# Designing a minibinder for a Methanobacterium HEPN domain

The target is a HEPN domain-containing protein from Methanobacterium, possibly one domain of a larger chain. Its site is mostly helical, with neighbouring loops and a little strand, and mixes charged and aromatic side chains.

Target sequence: MNYNRYKKGNIVQICIDYELIEKELKESRYDLESAENSIKSGNYKWAIVQSYYSMFHAFRGLLFSRGYKEKSHSGLKFAIKNLFVNYGIISDDIFLDFDAAMKAREMADYSYIYDEKIALDIIESSKKLINEVESSF

Starting binder, 91 residues: SIEEALEEILENGIDVEEMEDAIVEVKDEIDDIARELFAAGDEDALEEAYKLYGADGALDDALNIPFEIGYNEEAIKEIKEKVSEALAALQ

Predicted complex (target, then binder):
């Protein structure tokens, strides 16, 4: 109950713009490629951040296709759950992968907790998420 | 500019809801700029885009700070700390 008071206006209505959706999906694929290059260079923190934003942009493209935009990353997560996961359009497993990636990005940024295994796991999650998002169009 | 908008929040922010609305507007501007930088795709543009991701993360944290009706001075202070972190990320 109390948490709903902090989440008013999680999303806003927008006009559906197919060029903007396409740009989000391209940015998603670009961030994934950047993460794979970061892994090769041993830059595991960057690989985690880049693969998280890859997942974020894929989901944001999906949200834009319904005429909404998030105000925050938590707002995006809430909207994906309610508009797609609850209706079976996006699997529970992919949604849990996104939540885990958000936590991994926070740990890499603020707790300096990152390694190759974590980075590889999030990159794999990003690939699966992008494929599922692109298949849902 | 993004930096000017963030400095305005630091100097004159006294209302949590107004500060949050301003932060959302800055995050939207960051989205637009980052989109253009990724489309350009050269090394300098990408370096700048990832600085923008750093600023975005700090501003997103500011939006997650809880506040209580009637007692929001603590929240204002914490929000301003995150705005300062966002400014630092842009350097």
């Amino acid at each position: 109950m109390n948490y709903n008071r902090y989440k008013k206006g999680n999303i806003v209505q927008i006009c559906i713009d197919y060029e903007l959706i396409e740009k989000e999906l391209k940015e998603s694929r670009y961030d994934l490629e950047s993460a794979e290059n970061s892994i090769k260079s041993g830059n595991y923190k960057w690989a985690i951040v880049q693969s998280y934003y890859s997942m974020f942009h894929a989901f944001r493209g999906l949200l834009f296709s319904r005429g909404y935009k998030e105000k925050s990353h938590s707002g995006l997560k809430f909207a994906i759950k309610n508009l797609f996961v609850n209706y079976g359009i996006i699997s529970d497993d992919i949604f849990l992968d996104f939540d885990a990636a958000m936590k991994a990005r926070e740990m890499a940024d603020y707790s300096y907790i990152y390694d190759e295994k974590i980075a590889l796991d999030i990159i794999e999650s990003s690939k699966k998420l992008i494929n599922e998002v692109e298949s849902s169009f | 500019s993004i930096e000017e908008a963030l400095e305005e929040i630091l100097e004159n922010g006294i209302d949590v809801e107004e500060m949050e609305d301003a932060i959302v507007e800055v995050k939207d501007e960051i989205d637009d700029i980052a989109r253009e930088l990724f489309a350009a795709g050269d090394e300098d543009a990408l370096e700048e885009a990832y600085k923008l991701y750093g600023a975005d993360g700090a501003l997103d944290d500011a939006l997650n700070i809880p506040f209580e009706i009637g007692y929001n001075e603590e929240a204002i202070k914490e929000i301003k700390e995150k705005v300062s972190e966002a400014l630092a990320a842009l350097q």

All structures here are computed, and the effect of each swap is inferred from a modelled interface rather than measured. Each trial is compared with the baseline, the best design so far. Swaps are always in the binder, and target residues are identified as such.

## Helix 3 and its surroundings

Q: What does D28A+Y53M+I69Y do to the starting binder?

A: It is predicted to be severely damaging, and no reliable pose emerges. Binder D28 gives up a salt bridge to target K69, and methionine cannot supply binder Y53's side-chain hydrogen bonds to target D31 and H57. Binder I69 has no consistent contact to lose. Either loss could matter, but the trial cannot separate the swaps.

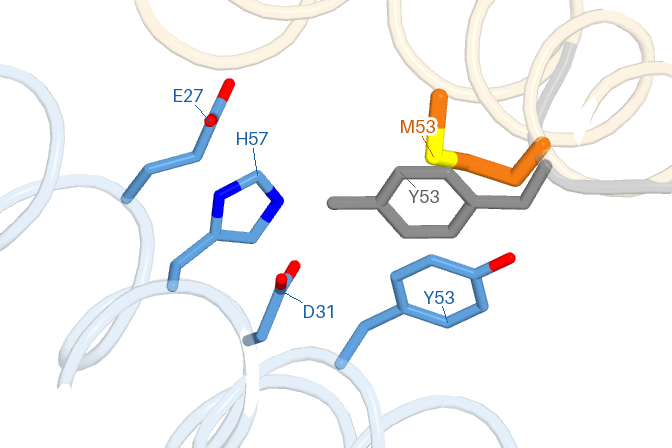
Y53M, laid onto the earlier pose, beside target E27, D31, Y53 and H57, with the old side chain gray, the new one orange and target residues blue. Here and below, any dashes link polar atoms that lie close in one sampled model; the text follows the consensus of the predictions, so the two can differ.

Q: How does K27Q+G57F+D60N fare?

A: It comes out far behind in the prediction, without a dependable placement. In the baseline, binder D60 rests on target S72 and H73 and hydrogen-bonds to the latter's backbone, while binder K27 and G57 only graze the target. A ring replacing glycine may crowd target Y53, R105 and Y110, though the other swaps could contribute.

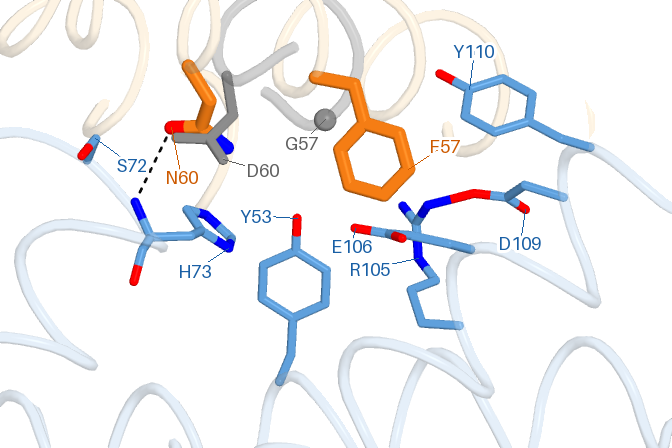
D60N and G57F near target Y53, S72, H73, R105 and Y110.

Q: What happens with L63F alone?

A: The swap is predicted to be damaging. Binder L63 merely brushes target K71 and S72, whereas phenylalanine presses against both and target N10. The binder shifts, and its R35 trades a salt bridge with target E24 for one with target E27. The ring's extra contact may come at the expense of the overall fit.

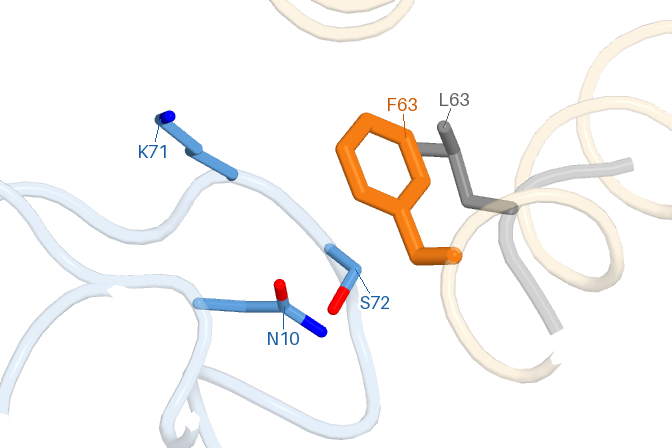
L63F beside target N10, K71 and S72.

Q: What is the effect of G57Q+D60S?

A: The pair falls far behind in the prediction, and the pose becomes uncertain. Serine shortens the side chain facing target S72 and H73, while glutamine adds bulk near target Y53, R105 and Y110. Both trials that enlarge binder G57 fare badly, suggesting little room there, but both also alter binder position 60.

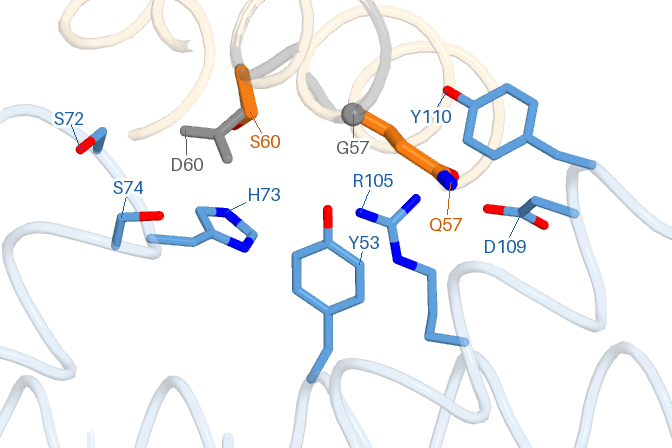
D60S and G57Q, laid onto the earlier pose, near target Y53, S72, H73, R105 and Y110.

Q: And D60N+L63M+I69L?

A: This is predicted to be highly damaging, with no trustworthy complex. The swaps at binder positions 63 and 69 exchange hydrophobic side chains that have little or no target contact. Asparagine removes the charge beside target H73 and replaces an accepting oxygen with a donor group. That might disturb the backbone hydrogen bond, but D60N is never tested alone.

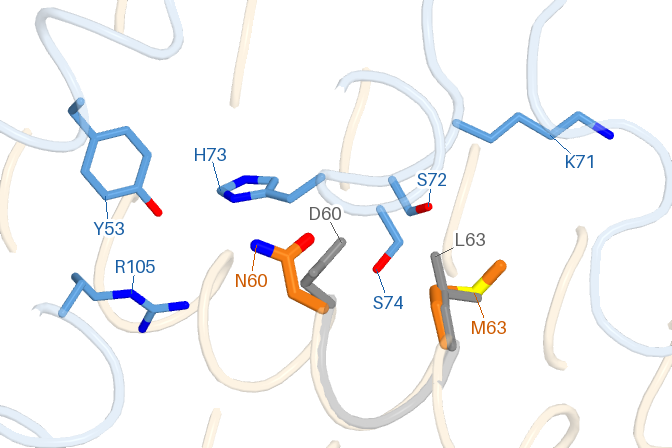
D60N and L63M, laid onto the earlier pose, near target K71, S72 and H73.

Q: Where does D60S+D61K+N64D land?

A: It comes out ahead in the prediction and becomes the baseline. Binder S60 preserves the aspartate's packing and its hydrogen bond to the target H73 backbone. Binder D64 hydrogen-bonds to target S72 and S74, where asparagine only skimmed the latter. Binder K61 loses the aspartate's bond to target Y110 and lies loosely near target E106.

A carboxylate is a good partner for serine hydroxyls, so a firmer hold on this loop is a plausible explanation, although the credit belongs to the set. Since D60S is workable here, suspicion in the earlier pair shifts toward G57Q.

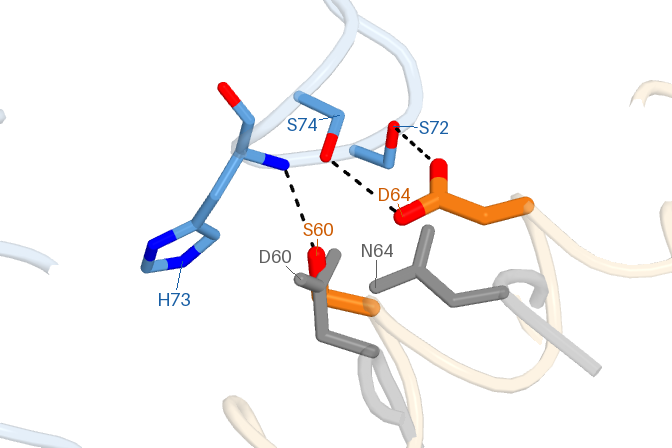
D60S and N64D beside target S72, H73 and S74.

Q: What follows from E47R+D56T?

A: The prediction puts it far behind, with no settled pose. In the baseline, binder E47 lies against target W46, and binder D56 hydrogen-bonds to target Y53 and H73. Threonine may be a poor substitute for that carboxylate, or the charge reversal at binder position 47 may be responsible.

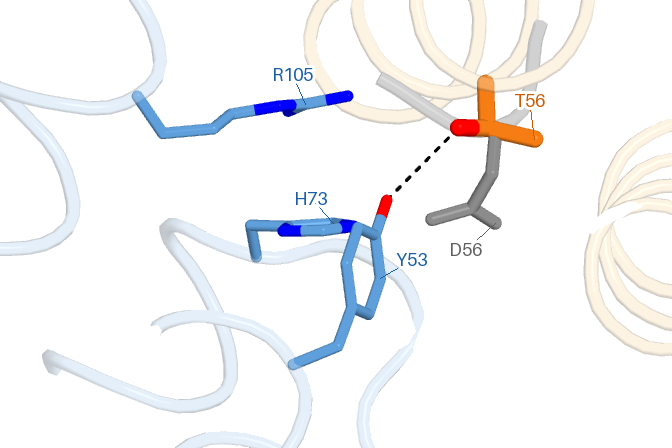
D56T near target Y53, H73 and R105.

Q: What does A58F do?

A: It is predicted to be tolerated, with essentially no change, and is not carried forward. Phenylalanine lies against target Y110, which alanine scarcely reaches. There appears to be room for a ring, but filling it brings no evident gain.

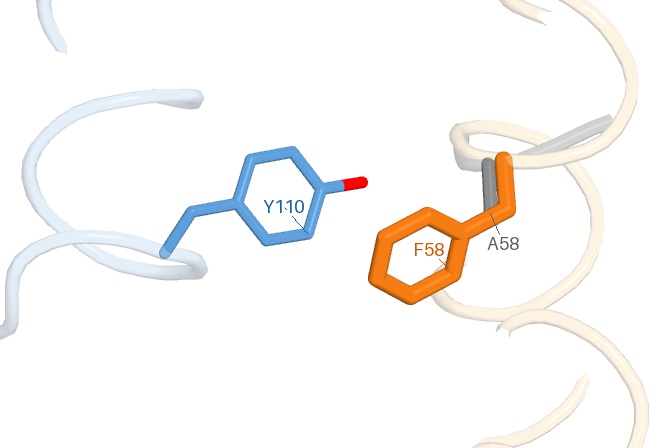
A58F beside target Y110.

## The target's charged patches and aromatic rings

Q: How does R35Y+D64N+E85V compare with the baseline?

A: It is predicted to be very damaging and yields no credible pose. Tyrosine cannot keep binder R35's salt bridge to target E24, and D64N removes the carboxylate bonded to target S72 and S74. Binder E85 only grazes target Y110. The starting design holds a pose with N64, so that reversal may not be the whole explanation.

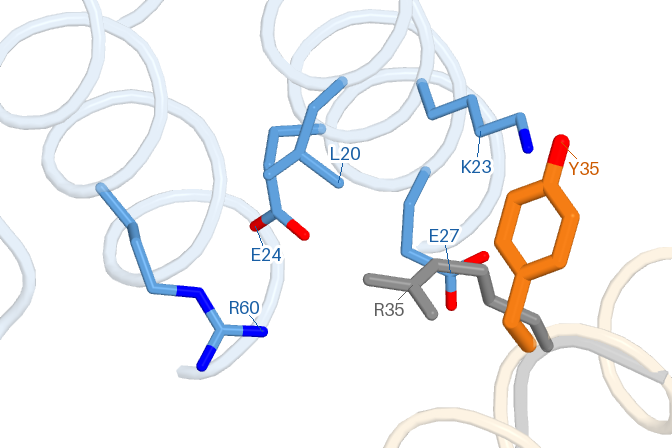
R35Y, laid onto the earlier pose, near target L20, K23, E24, E27 and R60.

Q: What about Y53P+L63E?

A: This pair comes out far behind in the prediction, its placement unresolved. In the baseline, binder Y53 hydrogen-bonds to target E27 and D31 and packs against target V49 and Y53. Proline discards both ring and hydroxyl and tends to break helices, making it the likelier cause. However, glutamate also replaces the leucine resting on target K71.

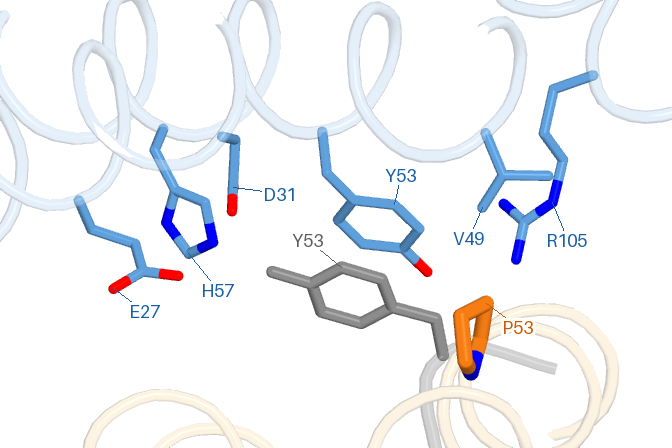
Y53P, laid onto the earlier pose, near target E27, D31, V49 and Y53.

Q: What does Y50E do by itself?

A: It is predicted to be strongly damaging. Binder Y50 packs against target K45, W46 and V49 and hydrogen-bonds to target K45 and D109. Glutamate offers only a salt bridge to target K45. The binder moves, and helix 2 loses its salt bridges to target E24, R60 and K69, while gaining one to target D31. The new charge pairs apparently cannot replace the tyrosine's fit.

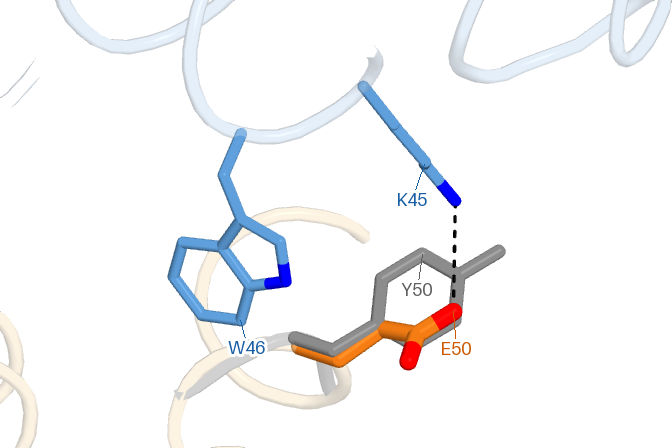
Y50E beside target K45 and W46, with the old binder laid onto the new pose.

Q: What is the result of D31S?

A: It comes out behind in the prediction. Binder D31 forms a salt bridge with target R60, while serine makes no lasting contact. Binder R35 also loses its bridge to target E24, and binder Y53 its hydrogen bond to target D31. Serine seems to give up an interaction without supplying another.

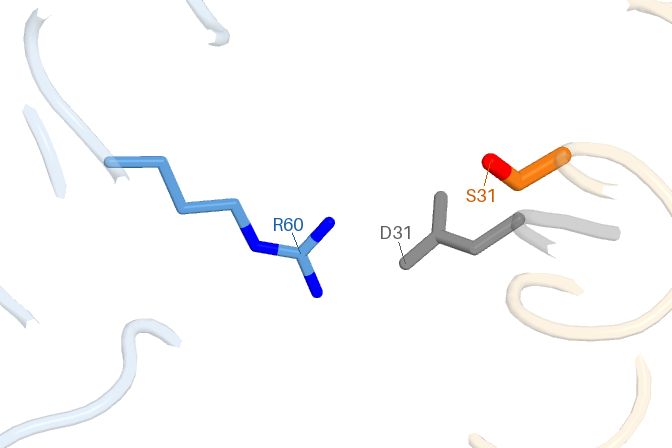
D31S near target R60.

Q: How does Y50W fare?

A: Tryptophan is predicted to be severely damaging. It still packs against target W46 and V49 and reaches target Q50, but tyrosine's hydrogen bonds to target K45 and D109 are gone. Taken with Y50E, this suggests that the spot favors tyrosine's particular ring size and hydroxyl.

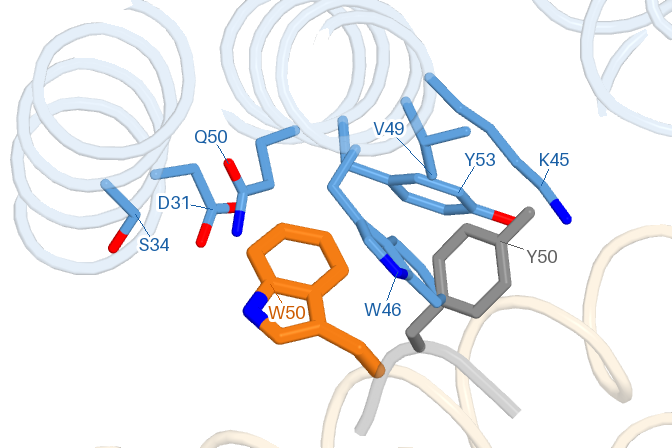
Y50W near target K45, W46, V49 and Q50.

Q: What happens with D31F?

A: It is predicted to be advantageous and joins the baseline. Phenylalanine gives up the salt bridge to target R60 and instead nestles against target Y53, F56, H57 and R60. Binder D28 now pairs with that arginine. The ring probably suits this aromatic patch while its neighbour satisfies the charge, whereas serine offered neither packing nor charge.

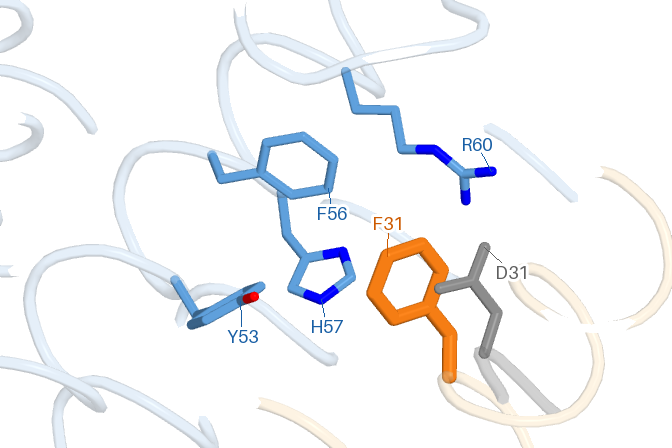
D31F against target Y53, F56, H57 and R60.

## The binder's loop and interface helices

Q: What does Y71I do?

A: It lands far behind in the prediction, with no reliable pose. Binder Y71 sits in a loop and has no consistent target contact, so the contacts do not explain this result. An effect on the binder's own shape is possible.

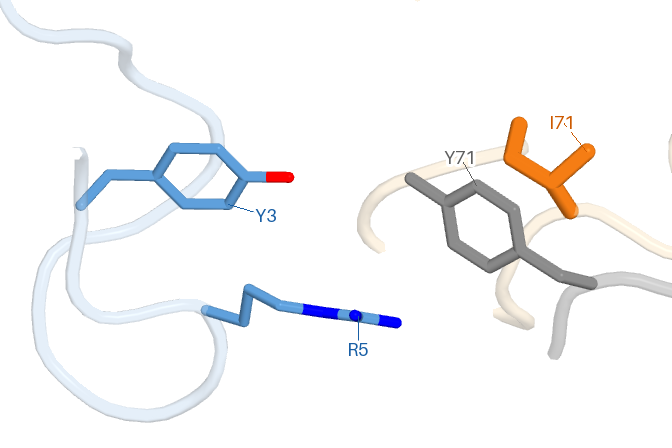
Y71I, laid onto the earlier pose, with target Y3 and R5.

Q: And S60H?

A: Histidine is predicted to be highly damaging, leaving the placement uncertain. Binder S60 sits against target S72 and H73 and hydrogen-bonds to the latter's backbone. Both serine and aspartate can make that bond, so the bulkier ring may not fit this close to the target.

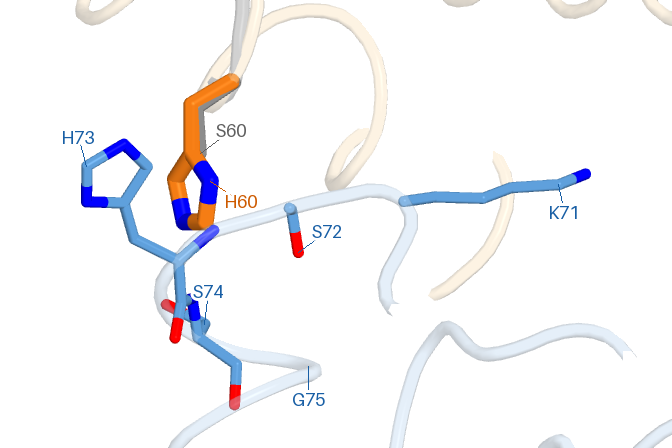
S60H, laid onto the earlier pose, beside target K71, S72, H73 and S74.

Q: What comes of F31W+Y50F+Y53L?

A: The set comes out far behind in the prediction and gives no dependable complex. Tryptophan enlarges the ring lodged against target Y53, F56, H57 and R60. Binder position 50 loses the hydroxyl that, in this baseline, bonds to target S38 and Q50, and position 53 loses the one bonded to target E27 and D31. Crowding or lost hydrogen bonds could each be responsible.

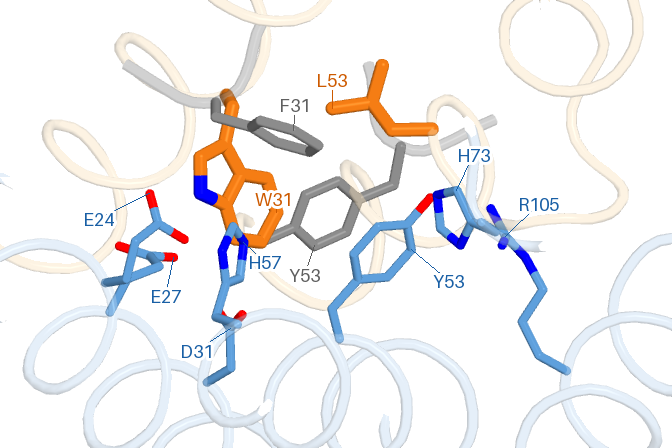
Y53L and F31W, laid onto the earlier pose, near target E27, D31, Y53 and H57.

Q: How does F38R+D56E fare?

A: The pair is predicted to be advantageous and becomes the baseline. Binder F38 lies against target D31 and Q50, whereas arginine forms salt bridges with target E27 and D31 and packs along target Y30. Binder E56 keeps the aspartate's hydrogen bonds to target Y53 and H73 and adds packing against the histidine. A positive charge suits the acidic patch, and the longer acid may fit more snugly, but neither swap is tested alone.

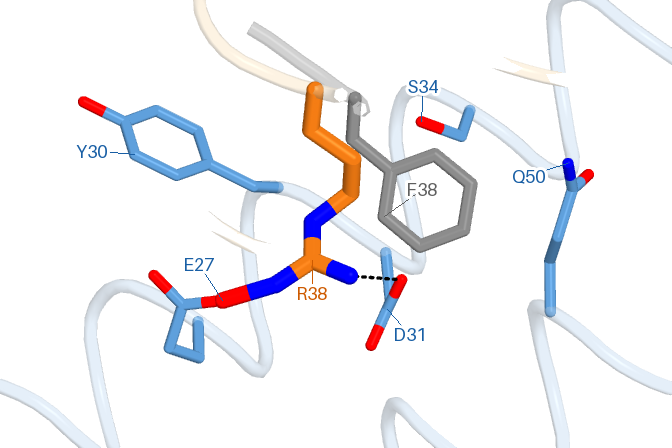
F38R beside target E27, Y30, D31, S34 and Q50.

## The whole interface

The best design carries D31F+F38R+D56E+D60S+D61K+N64D. It comes out far ahead of the start in the prediction, with a confidently modelled interface.

Final binder: SIEEALEEILENGIDVEEMEDAIVEVKDEIFDIARELRAAGDEDALEEAYKLYGAEGALSKALDIPFEIGYNEEAIKEIKEKVSEALAALQ

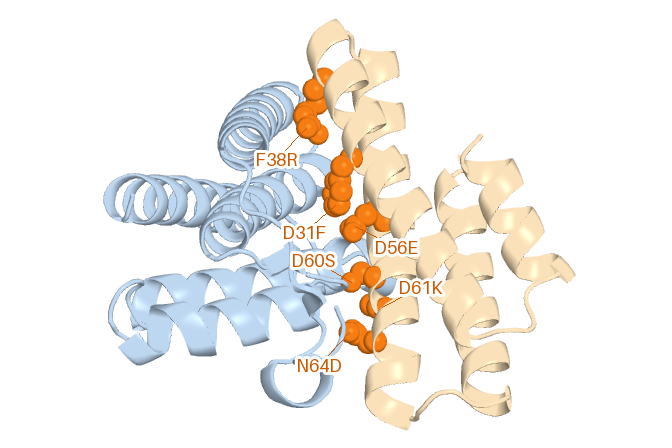
The final complex, with the target pale blue, the binder pale orange and side chains that differ from the start as orange spheres.

## What the target wants from a binder

On binder helix 2, the predictions favor phenylalanine at 31 against target Y53, F56, H57 and R60, with an acid at 28 to pair with target R60 and K69. Arginine at 38 complements target E27 and D31, although its support comes from a combined trial.

On binder helix 3, they favor tyrosine at 50 against target W46 and V49, and tyrosine at 53 to hydrogen-bond with target D31 and H57. Glutamate at 56 meets target Y53 and H73, a small hydrogen-bonding residue at 60 meets the target H73 backbone, and aspartate at 64 engages target N10, S72 and S74. Lysine at 61 pairs with target E106 in the final model. Apart from position 50 and the size limit suggested at 60, these preferences rest on contacts and grouped swaps.

In the binder, the predictions argue against serine at 31, glutamate or tryptophan at 50, histidine at 60, phenylalanine at 63 and isoleucine at 71. More tentatively, they favor keeping glycine at 57. Extra contact alone is not enough: the favored side chains match the shape, charge and hydrogen-bonding needs of the surface they face.